Q: The target is a RelE/ParE family toxin from a type II toxin-antitoxin system of Pseudomonadota. Its sequence: MVRRKPVVRVQQVATLRLDAIFRYTRGRWGQPQAERYLKGLFKAAEGLLSHATPSRPIPAAFGIADGYFFRYQHHFVYCRTLANGDVGIVTVLHEKMHQIARFHDDFAAPR

The starting design, a 68-residue minibinder: MFSKFFKSKKQEKKFNKAFDKFMKAQGKKSKKQPDEVEDEDGNKYFELTFKQMKFIFNFLKSFKKFLQ

Computed backbone of the complex, before any changes:
């Protein structure tokens, strides 16, 4: 009963939000801090696979299956479990910008 | 921050196509299965290292004029 080892994946368009975070952090605190911030964010997301990172389910009322989020410092990382067992980072929002409407917009990506 | 990243659907398709080509060209010359997974809503997900993310950020500079 051996499963494939799951990994963390990033939604293609979410790379745009990660880019914005990196550039903002770099501009404010320098490149080493920006690199540490993003490395830590990915490490925390990897902790979802081992259940080391505590997370909260996204309310089912948003119509998003297997959605979870967790806080990493000043951001909320929104994820879902993909059919192959991997964790998919859907988006990342600054703690001051996490509103219900933004959840719907980001999770309702075009099909 | 918002779900609409692009000014038009045409620009989004161009980005998706170029992104796929960029990911395939990322020094992975040997036969590799496609590295994307789709969710139930059709969104595409890629396994990315932090090092690859830095290359992606440089790639994204090429598409700033397509973004909102």
């Amino acid at each position: 009963m051996v499963r494939r080892k799951p990994v963390v994946r990033v939604q293609q368009v979410a790379t745009l939000r990660l880019d914005a975070i990196f550039r903002y952090t770099r501009g404010r605190w320098g490149q080493p801090q920006a690199e540490r911030y993003l490395k830590g964010l990915f490490k925390a997301a990897e902790g979802l696979l081992s259940h080391a990172t505590p997370s909260r389910p996204i309310p089912a009322a948003f119509g998003i299956a297997d959605g979870y989020f967790f806080r990493y410092q000043h951001h909320f990382v929104y994820c879902r479990t993909l059919a192959n067992g991997d964790v998919g980072i859907v988006t990342v929002l600054h703690e001051k910008m996490h509103q219900i409407a933004r959840f719907h917009d980001d999770f309702a990506a075009p099909r | 921050m918002f779900s609409k990243f692009f000014k038009s659907k045409k620009q989004e398709k161009k980005f998706n196509k170029a992104f796929d080509k960029f990911m395939k060209a990322q020094g992975k010359k040997s036969k590799k299965q496609p590295d994307e997974v789709e969710d139930e809503d059709g969104n595409k997900y890629f396994e990315l290292t932090f090092k690859q993310m830095k290359f992606i950020f440089n790639f994204l500079k090429s598409f700033k004029k397509f973004l909102q």

Where on the toxin does it sit?

A: The binder's second strand pairs with the target strand around V10, while its second helix lies against target L18, F22, L38 and F42. All structures and outcomes here are computed predictions, not measurements. Each round mutates the baseline, meaning the best binder so far.

Q: Does K9→R/E12→Q/Y45→H/F57→L improve binding, or is it a liability?

A: It's a predicted liability, so the baseline stays. Binder positions 9 and 12 lie outside the interface, and H45 keeps tyrosine's partners on the strand. In the second helix, L57 loses target L18 and L38. Either smaller side chain may fill its site less well.

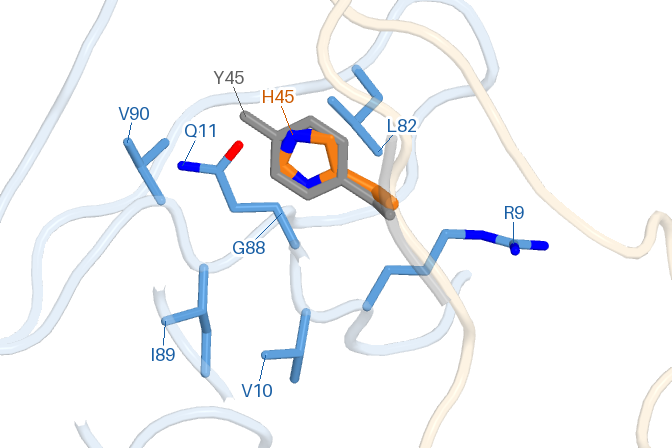
Y45→H near target R9, Q11 and L82, with the old side chain gray, the new one orange and target residues blue. These views use one predicted model apiece and draw its polar contacts as dashes; some don't hold up in repeat predictions, and the text doesn't count them.

Q: What is the expected effect of K4→E/F46→Y/E47→R?

A: It's expected to enhance binding, and becomes the baseline. In the binder's opening loop, K4 has no lasting partner, whereas E4 forms a salt bridge with target R17. Binder Y46 keeps its backbone pairing with target V10 but leaves Q12, and R47 still touches target V7. The new charge pair plausibly helps, though it isn't tested alone.

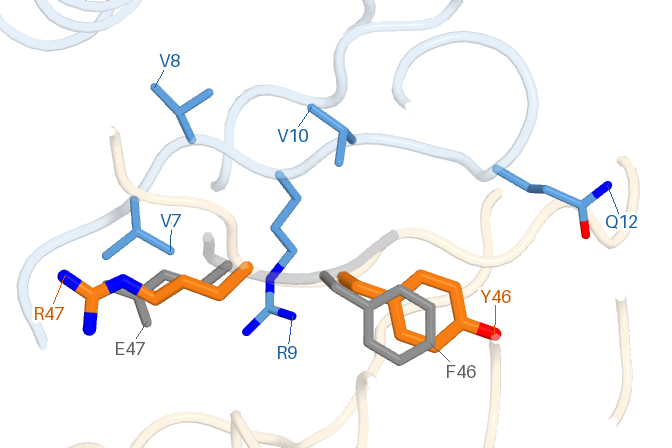
F46→Y/E47→R beside target V7, V10 and Q12.

Q: Is the F15→H/Y45→W variant stronger or weaker than the baseline?

A: Far weaker in the prediction, and it's dropped. In the first helix, H15 trades contact with target Q12 for hydrogen bonds to T15 and L16. Binder W45 reaches target R80 and V90 but loses V10 and the backbone hydrogen bond to R9. The bulkier ring may disturb the strand pairing, although H15 could share the blame.

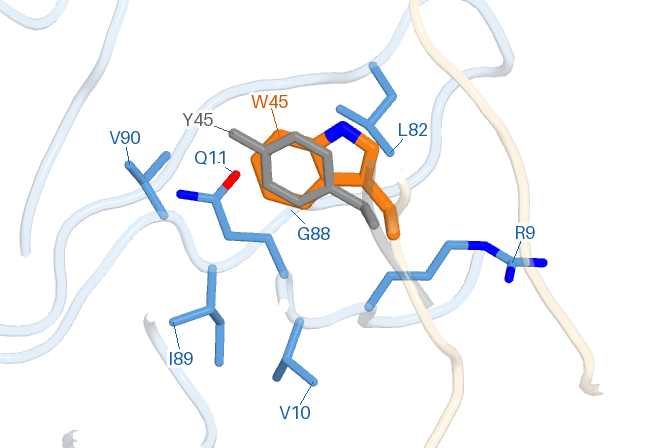
Y45→W among target R9, Q11, L82 and V90.

Q: Does F6→M/K32→P/E40→K improve binding?

A: No, modelled binding worsens, and the baseline holds. None of these new loop residues engages the target. The binder gives up F6's hydrophobic contact with target L16, K32's glancing touch on target R4, and E40's salt bridge to target R80, an arginine that lysine would tend to repel.

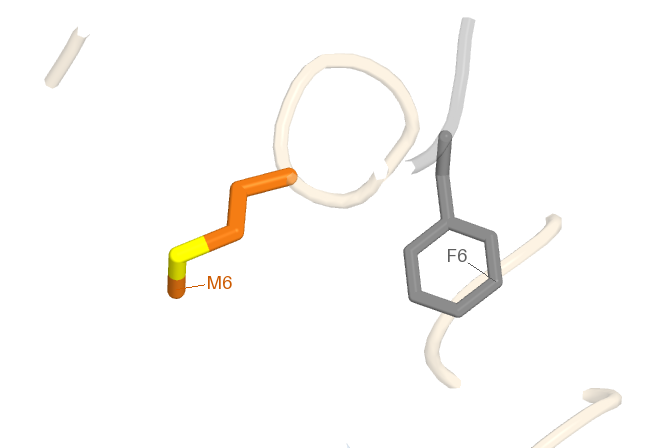
F6→M, with the old binder laid onto the new pose.

Q: Does K32→R/Q33→N/F50→Y favour or disfavour binding?

A: Neither, by prediction, so it isn't kept. The shorter N33 loses the loop's contacts with target R4, K5 and V7. In the second helix, Y50 retains target L38 and K39 but not E35, suggesting that either aromatic ring serves there.

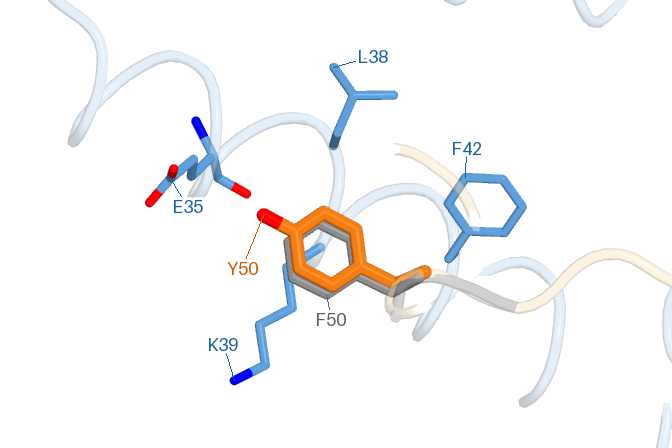
F50→Y beside target E35, L38, K39 and F42.

Q: Is K9→E/S30→T/L48→I an improvement or a liability?

A: Neither; it's computed to be neutral, leaving the baseline unchanged. Binder positions 9 and 30 stay off the interface. Loop residue I48 keeps target V10 but loses F42 and the backbone pairing with V8. New contacts elsewhere, including binder L60 against target L16, may compensate.

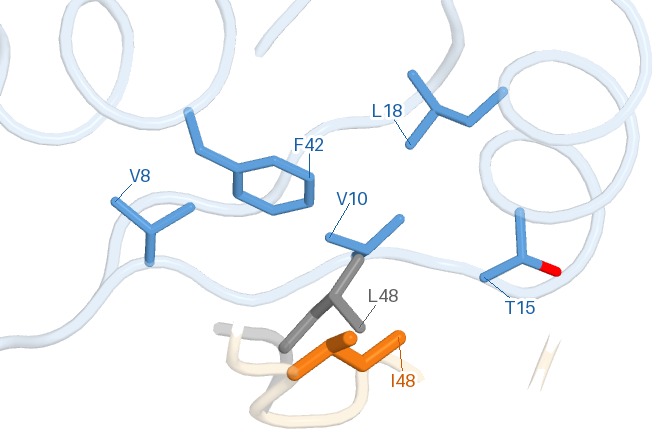
L48→I near target V8, V10 and F42.

Q: What should D35→A/E40→W/R47→D/M53→V do to binding?

A: It's expected to diminish it, and is set aside. Binder W40 rests against target D66 and R80 but cannot form glutamate's salt bridge. In the second helix, the shorter V53 keeps target F42 and loses L38. Both losses could matter, while binder positions 35 and 47 keep their partners.

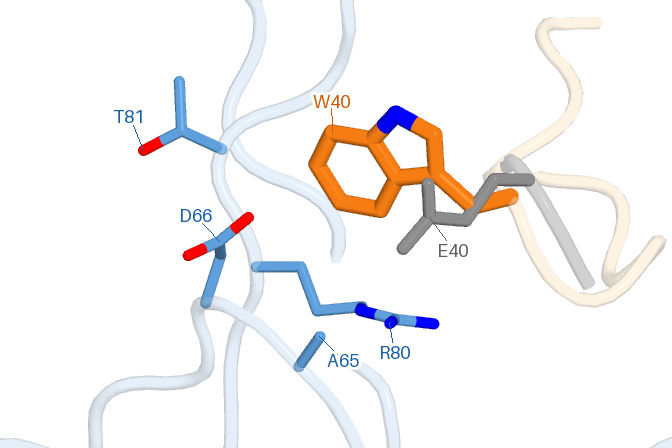
E40→W beside target D66 and R80.

Q: Is the M1→S variant a stronger or weaker binder?

A: Stronger, as modelled, and it's carried forward. At the binder's tip, M1 lies against target Q12 and V13, whereas the small, polar S1 has no stable partner. The gain belongs to this mutation, but the contacts don't explain it.

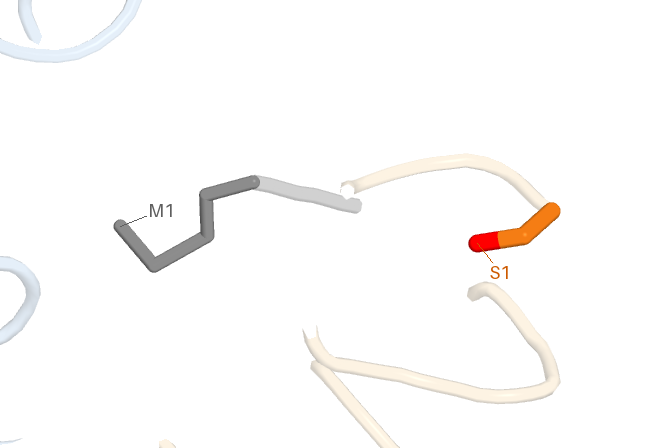
M1→S, with the old binder laid onto the new pose.

Q: Does T49→N improve binding?

A: No, it's predicted to be roughly neutral and isn't adopted. This loop position goes from having no regular partner to just grazing target F42, so it seems peripheral enough to accept either polar side chain.

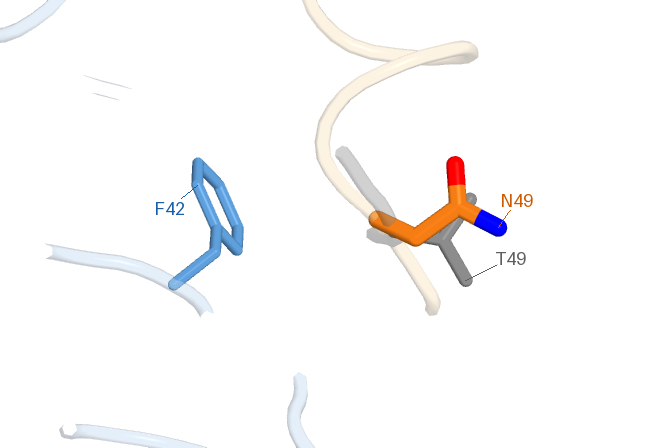
T49→N near target F42.

Q: Does Y45→K/F50→K/M53→I favour or disfavour binding?

A: It strongly disfavours predicted binding and is discarded. In the baseline, Y45 nestles among target R9, Q11, L82 and G88, while binder F50 and M53 cover target L38 and F42. The variant can't be placed reliably, so its contacts are unknown. Burying lysines in place of aromatic rings is probably costly.

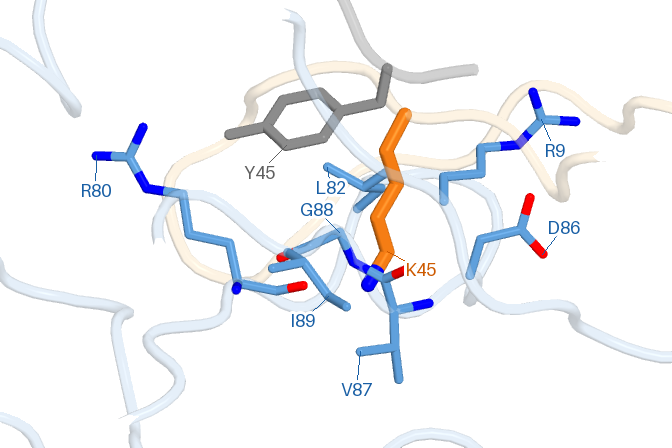
Y45→K, with the variant laid onto the earlier pose, near target R9, L82 and G88.

Q: Does Y46→Q help, or is it a liability?

A: It's a liability in the model, so tyrosine stays. The backbone pairing with target V10 survives. Neighbouring binder Y45 loses its hydrogen bond to target R9, but that also happens in neutral rounds. Perhaps an aromatic residue supports this strand better than glutamine does.

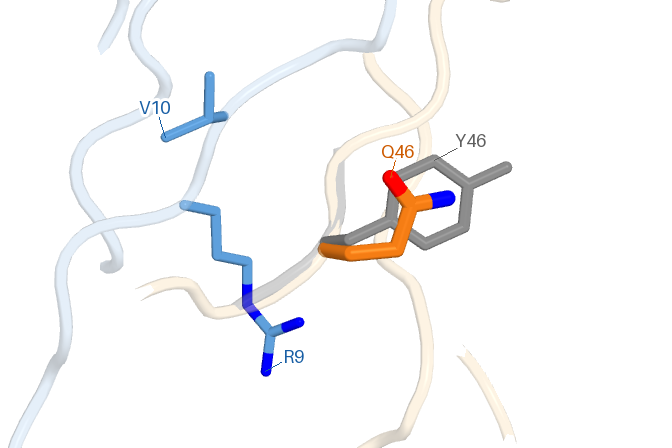
Y46→Q beside target R9 and V10.

Q: What effect is expected from F57→M?

A: Essentially none is expected, and the baseline stands. Methionine keeps target D19 and F22 while losing L18, so this helix position appears not to need a ring.

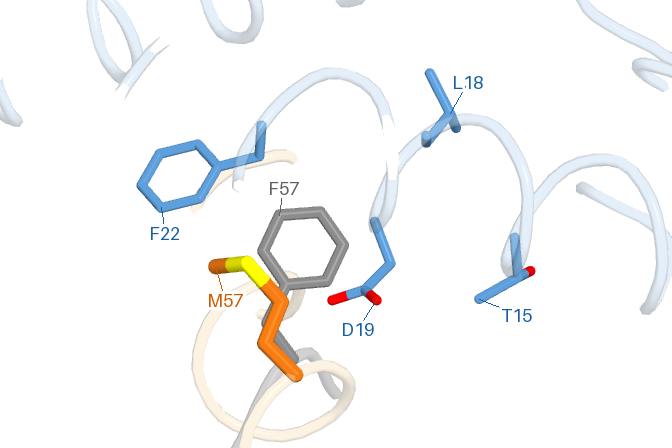
F57→M near target L18, D19 and F22.

Q: Is Q33→D stronger or weaker than the baseline?

A: Weaker, by prediction, so glutamine remains. Binder Q33 hydrogen-bonds to target R4 and the K5 backbone and touches V7; D33 instead forms salt bridges with target R4 and R9. Those probably exposed charge pairs may not repay a rearranged loop. Lost contacts alone seem insufficient, since the neutral N33 variant loses them too.

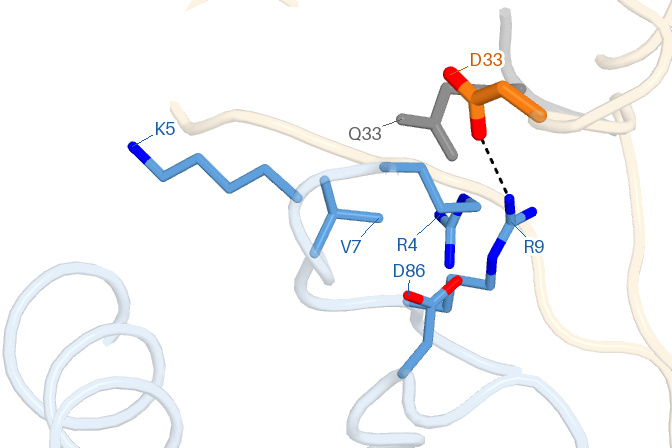
Q33→D among target R4, K5, V7 and R9.

Q: Does Y45→K/R47→S improve binding?

A: No, predicted binding is far worse, and the baseline is retained. The mutations remove the ring lying against target R9, Q11 and L82 and the arginine beside target V7, and no trustworthy arrangement emerges. Both variants carrying K45 fail this way, which points to that lysine without isolating it.

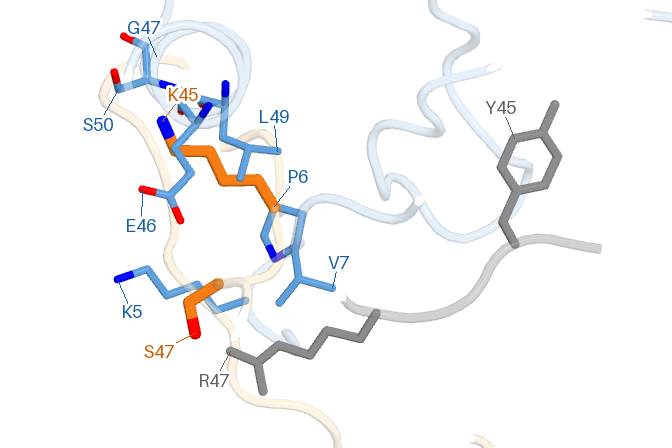
Y45→K/R47→S, with the variant laid onto the earlier pose, near target K5, V7 and E46.

Q: Does N43→K/L67→W favour or disfavour binding?

A: It does neither in the model and isn't kept. On the strand, K43 retains target Q11 and adds hydrogen bonds to the D105 and A108 backbones. Binder W67 meets target L16 more fully than leucine does. Binder Q33 meanwhile loses contacts, possibly offsetting these gains.

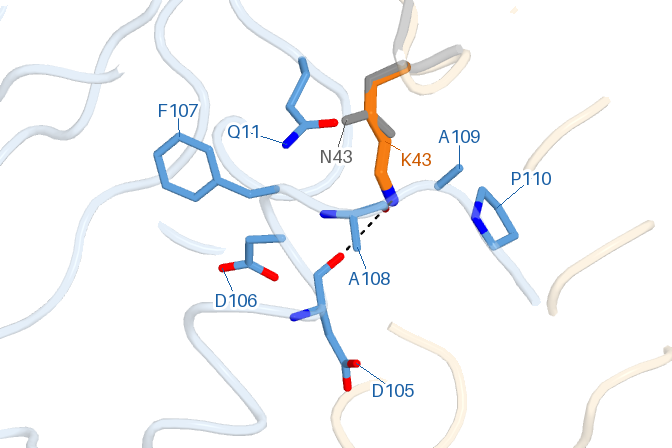
N43→K near target Q11, D105 and A108.

Q: Is N16→D/D41→N/L48→I/F57→R an improvement or a liability?

A: A predicted improvement, and the new baseline. In the first helix, D16 preserves the hydrogen bond to target Q12. Loop residue N41 swaps a salt bridge with target R80 for a hydrogen bond to the F107 backbone. Binder I48 loses its pairing with target V8, and R57 keeps only target F22. Elsewhere, binder S1 gains target D106, and binder F2 gains target Q12 and V13. These additions may outweigh the losses, but no single mutation can take the credit.

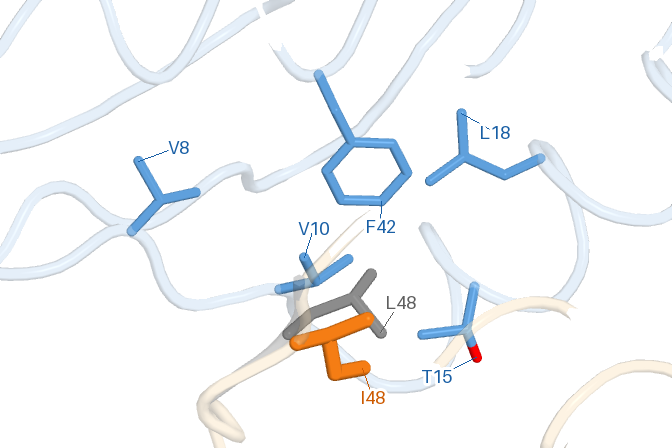
L48→I beside target V8, V10 and F42.

Q: What is the expected effect of E36→P/K64→Y?

A: It's expected to enhance binding, and both mutations are carried forward. In the second helix, K64 pairs with target D19 but sits near the positive R23. Y64 only brushes those residues and target L16, removing attraction and repulsion alike. Binder position 36 still skims target R9, and proline may stiffen that loop. Either change could be responsible.

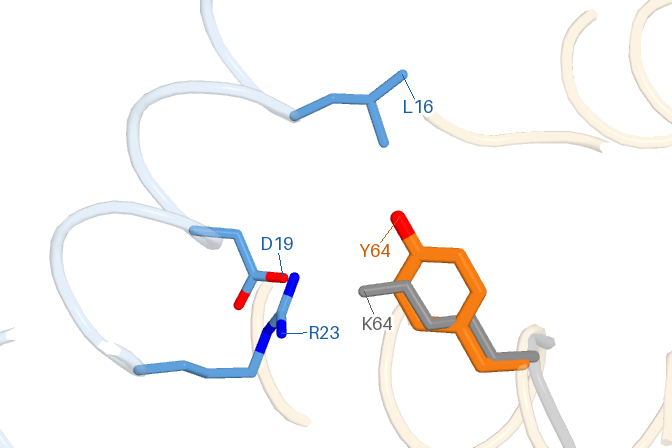
K64→Y near target L16, D19 and R23.

Q: Is the E4→I/R57→Q variant stronger or weaker?

A: Weaker, as computed, so it's dropped. Binder I4 cannot make E4's salt bridges to target R17 and R102, and nearby binder F2 lets go of target Q12, V13 and L16. Binder Q57 keeps target F22 and adds a hydrogen bond to D19, so the loosened opening loop is the likelier cause.

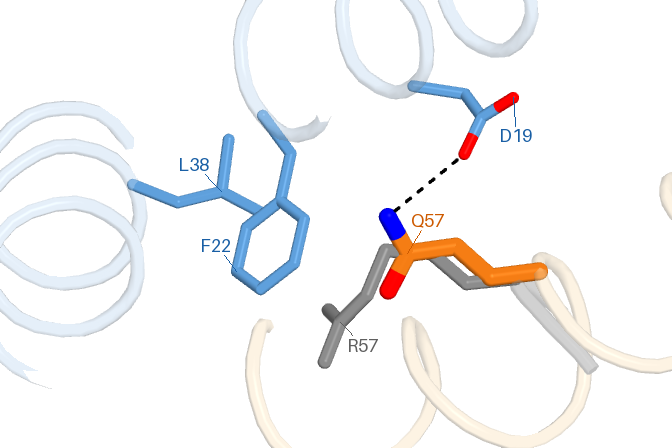
R57→Q beside target D19, F22 and L38.

Q: Does R47→N/M53→L/Y64→F improve binding?

A: No, it worsens predicted binding, and the baseline stays. Binder N47 touches target V7 and R9 but lacks arginine's salt bridge to target E46 and hydrogen bond to the V8 backbone. Binder L53 keeps methionine's partners, and F64 settles against target L16. The missing polar links, including binder D16's bond to target Q12, may explain the decline.

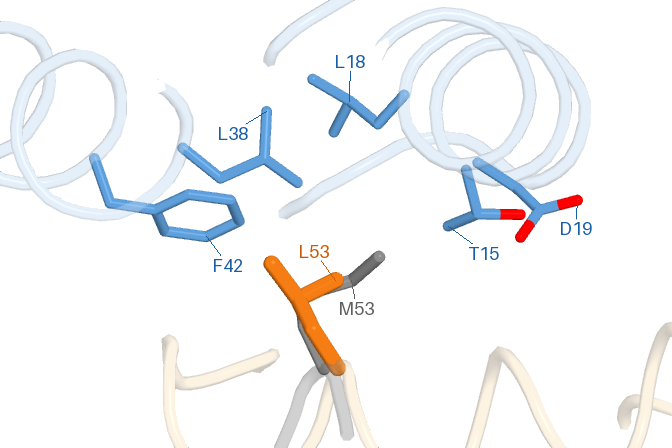
M53→L near target L18, L38 and F42.

Q: Which design comes out best overall?

A: The one carrying M1→S/K4→E/N16→D/E36→P/D41→N/F46→Y/E47→R/L48→I/F57→R/K64→Y. It's predicted to bind far better than the starting design, with a confidently modelled interface.

Its sequence: SFSEFFKSKKQEKKFDKAFDKFMKAQGKKSKKQPDPVEDENGNKYYRITFKQMKFIRNFLKSFYKFLQ

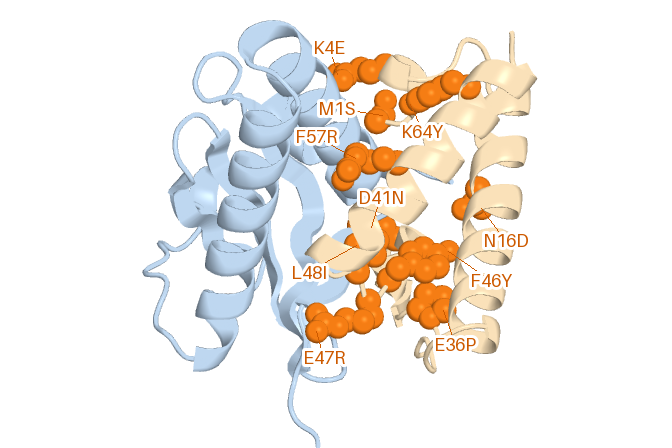
The whole final complex, with the target pale blue, the binder pale orange and side chains that differ from the start as orange spheres.

Q: What does this target want from a binder?

A: The predictions favour a strand paired with target R9 and V10, with tyrosine at binder position 45 against target L82 and G88, and an aromatic residue at 46. They also favour hydrophobic cover: binder F2, F5, F6 and F15 around target L16, and binder I48, F50 and M53 around target F42.

Complementary charges appear to help around that core, with binder E4 facing target R17 and R102, binder D39 and E40 facing target R80, and binder R47 facing target E46. Serine is preferred to methionine at binder position 1, while 49 and 57 allow some variety.

The predictions argue most strongly against replacing binder Y45: every variant with histidine, tryptophan or lysine there fares worse, though each carries other mutations. They also discourage glutamine at 46, aspartate at 33 and, less certainly, removing the charges at 4, 40 and 47.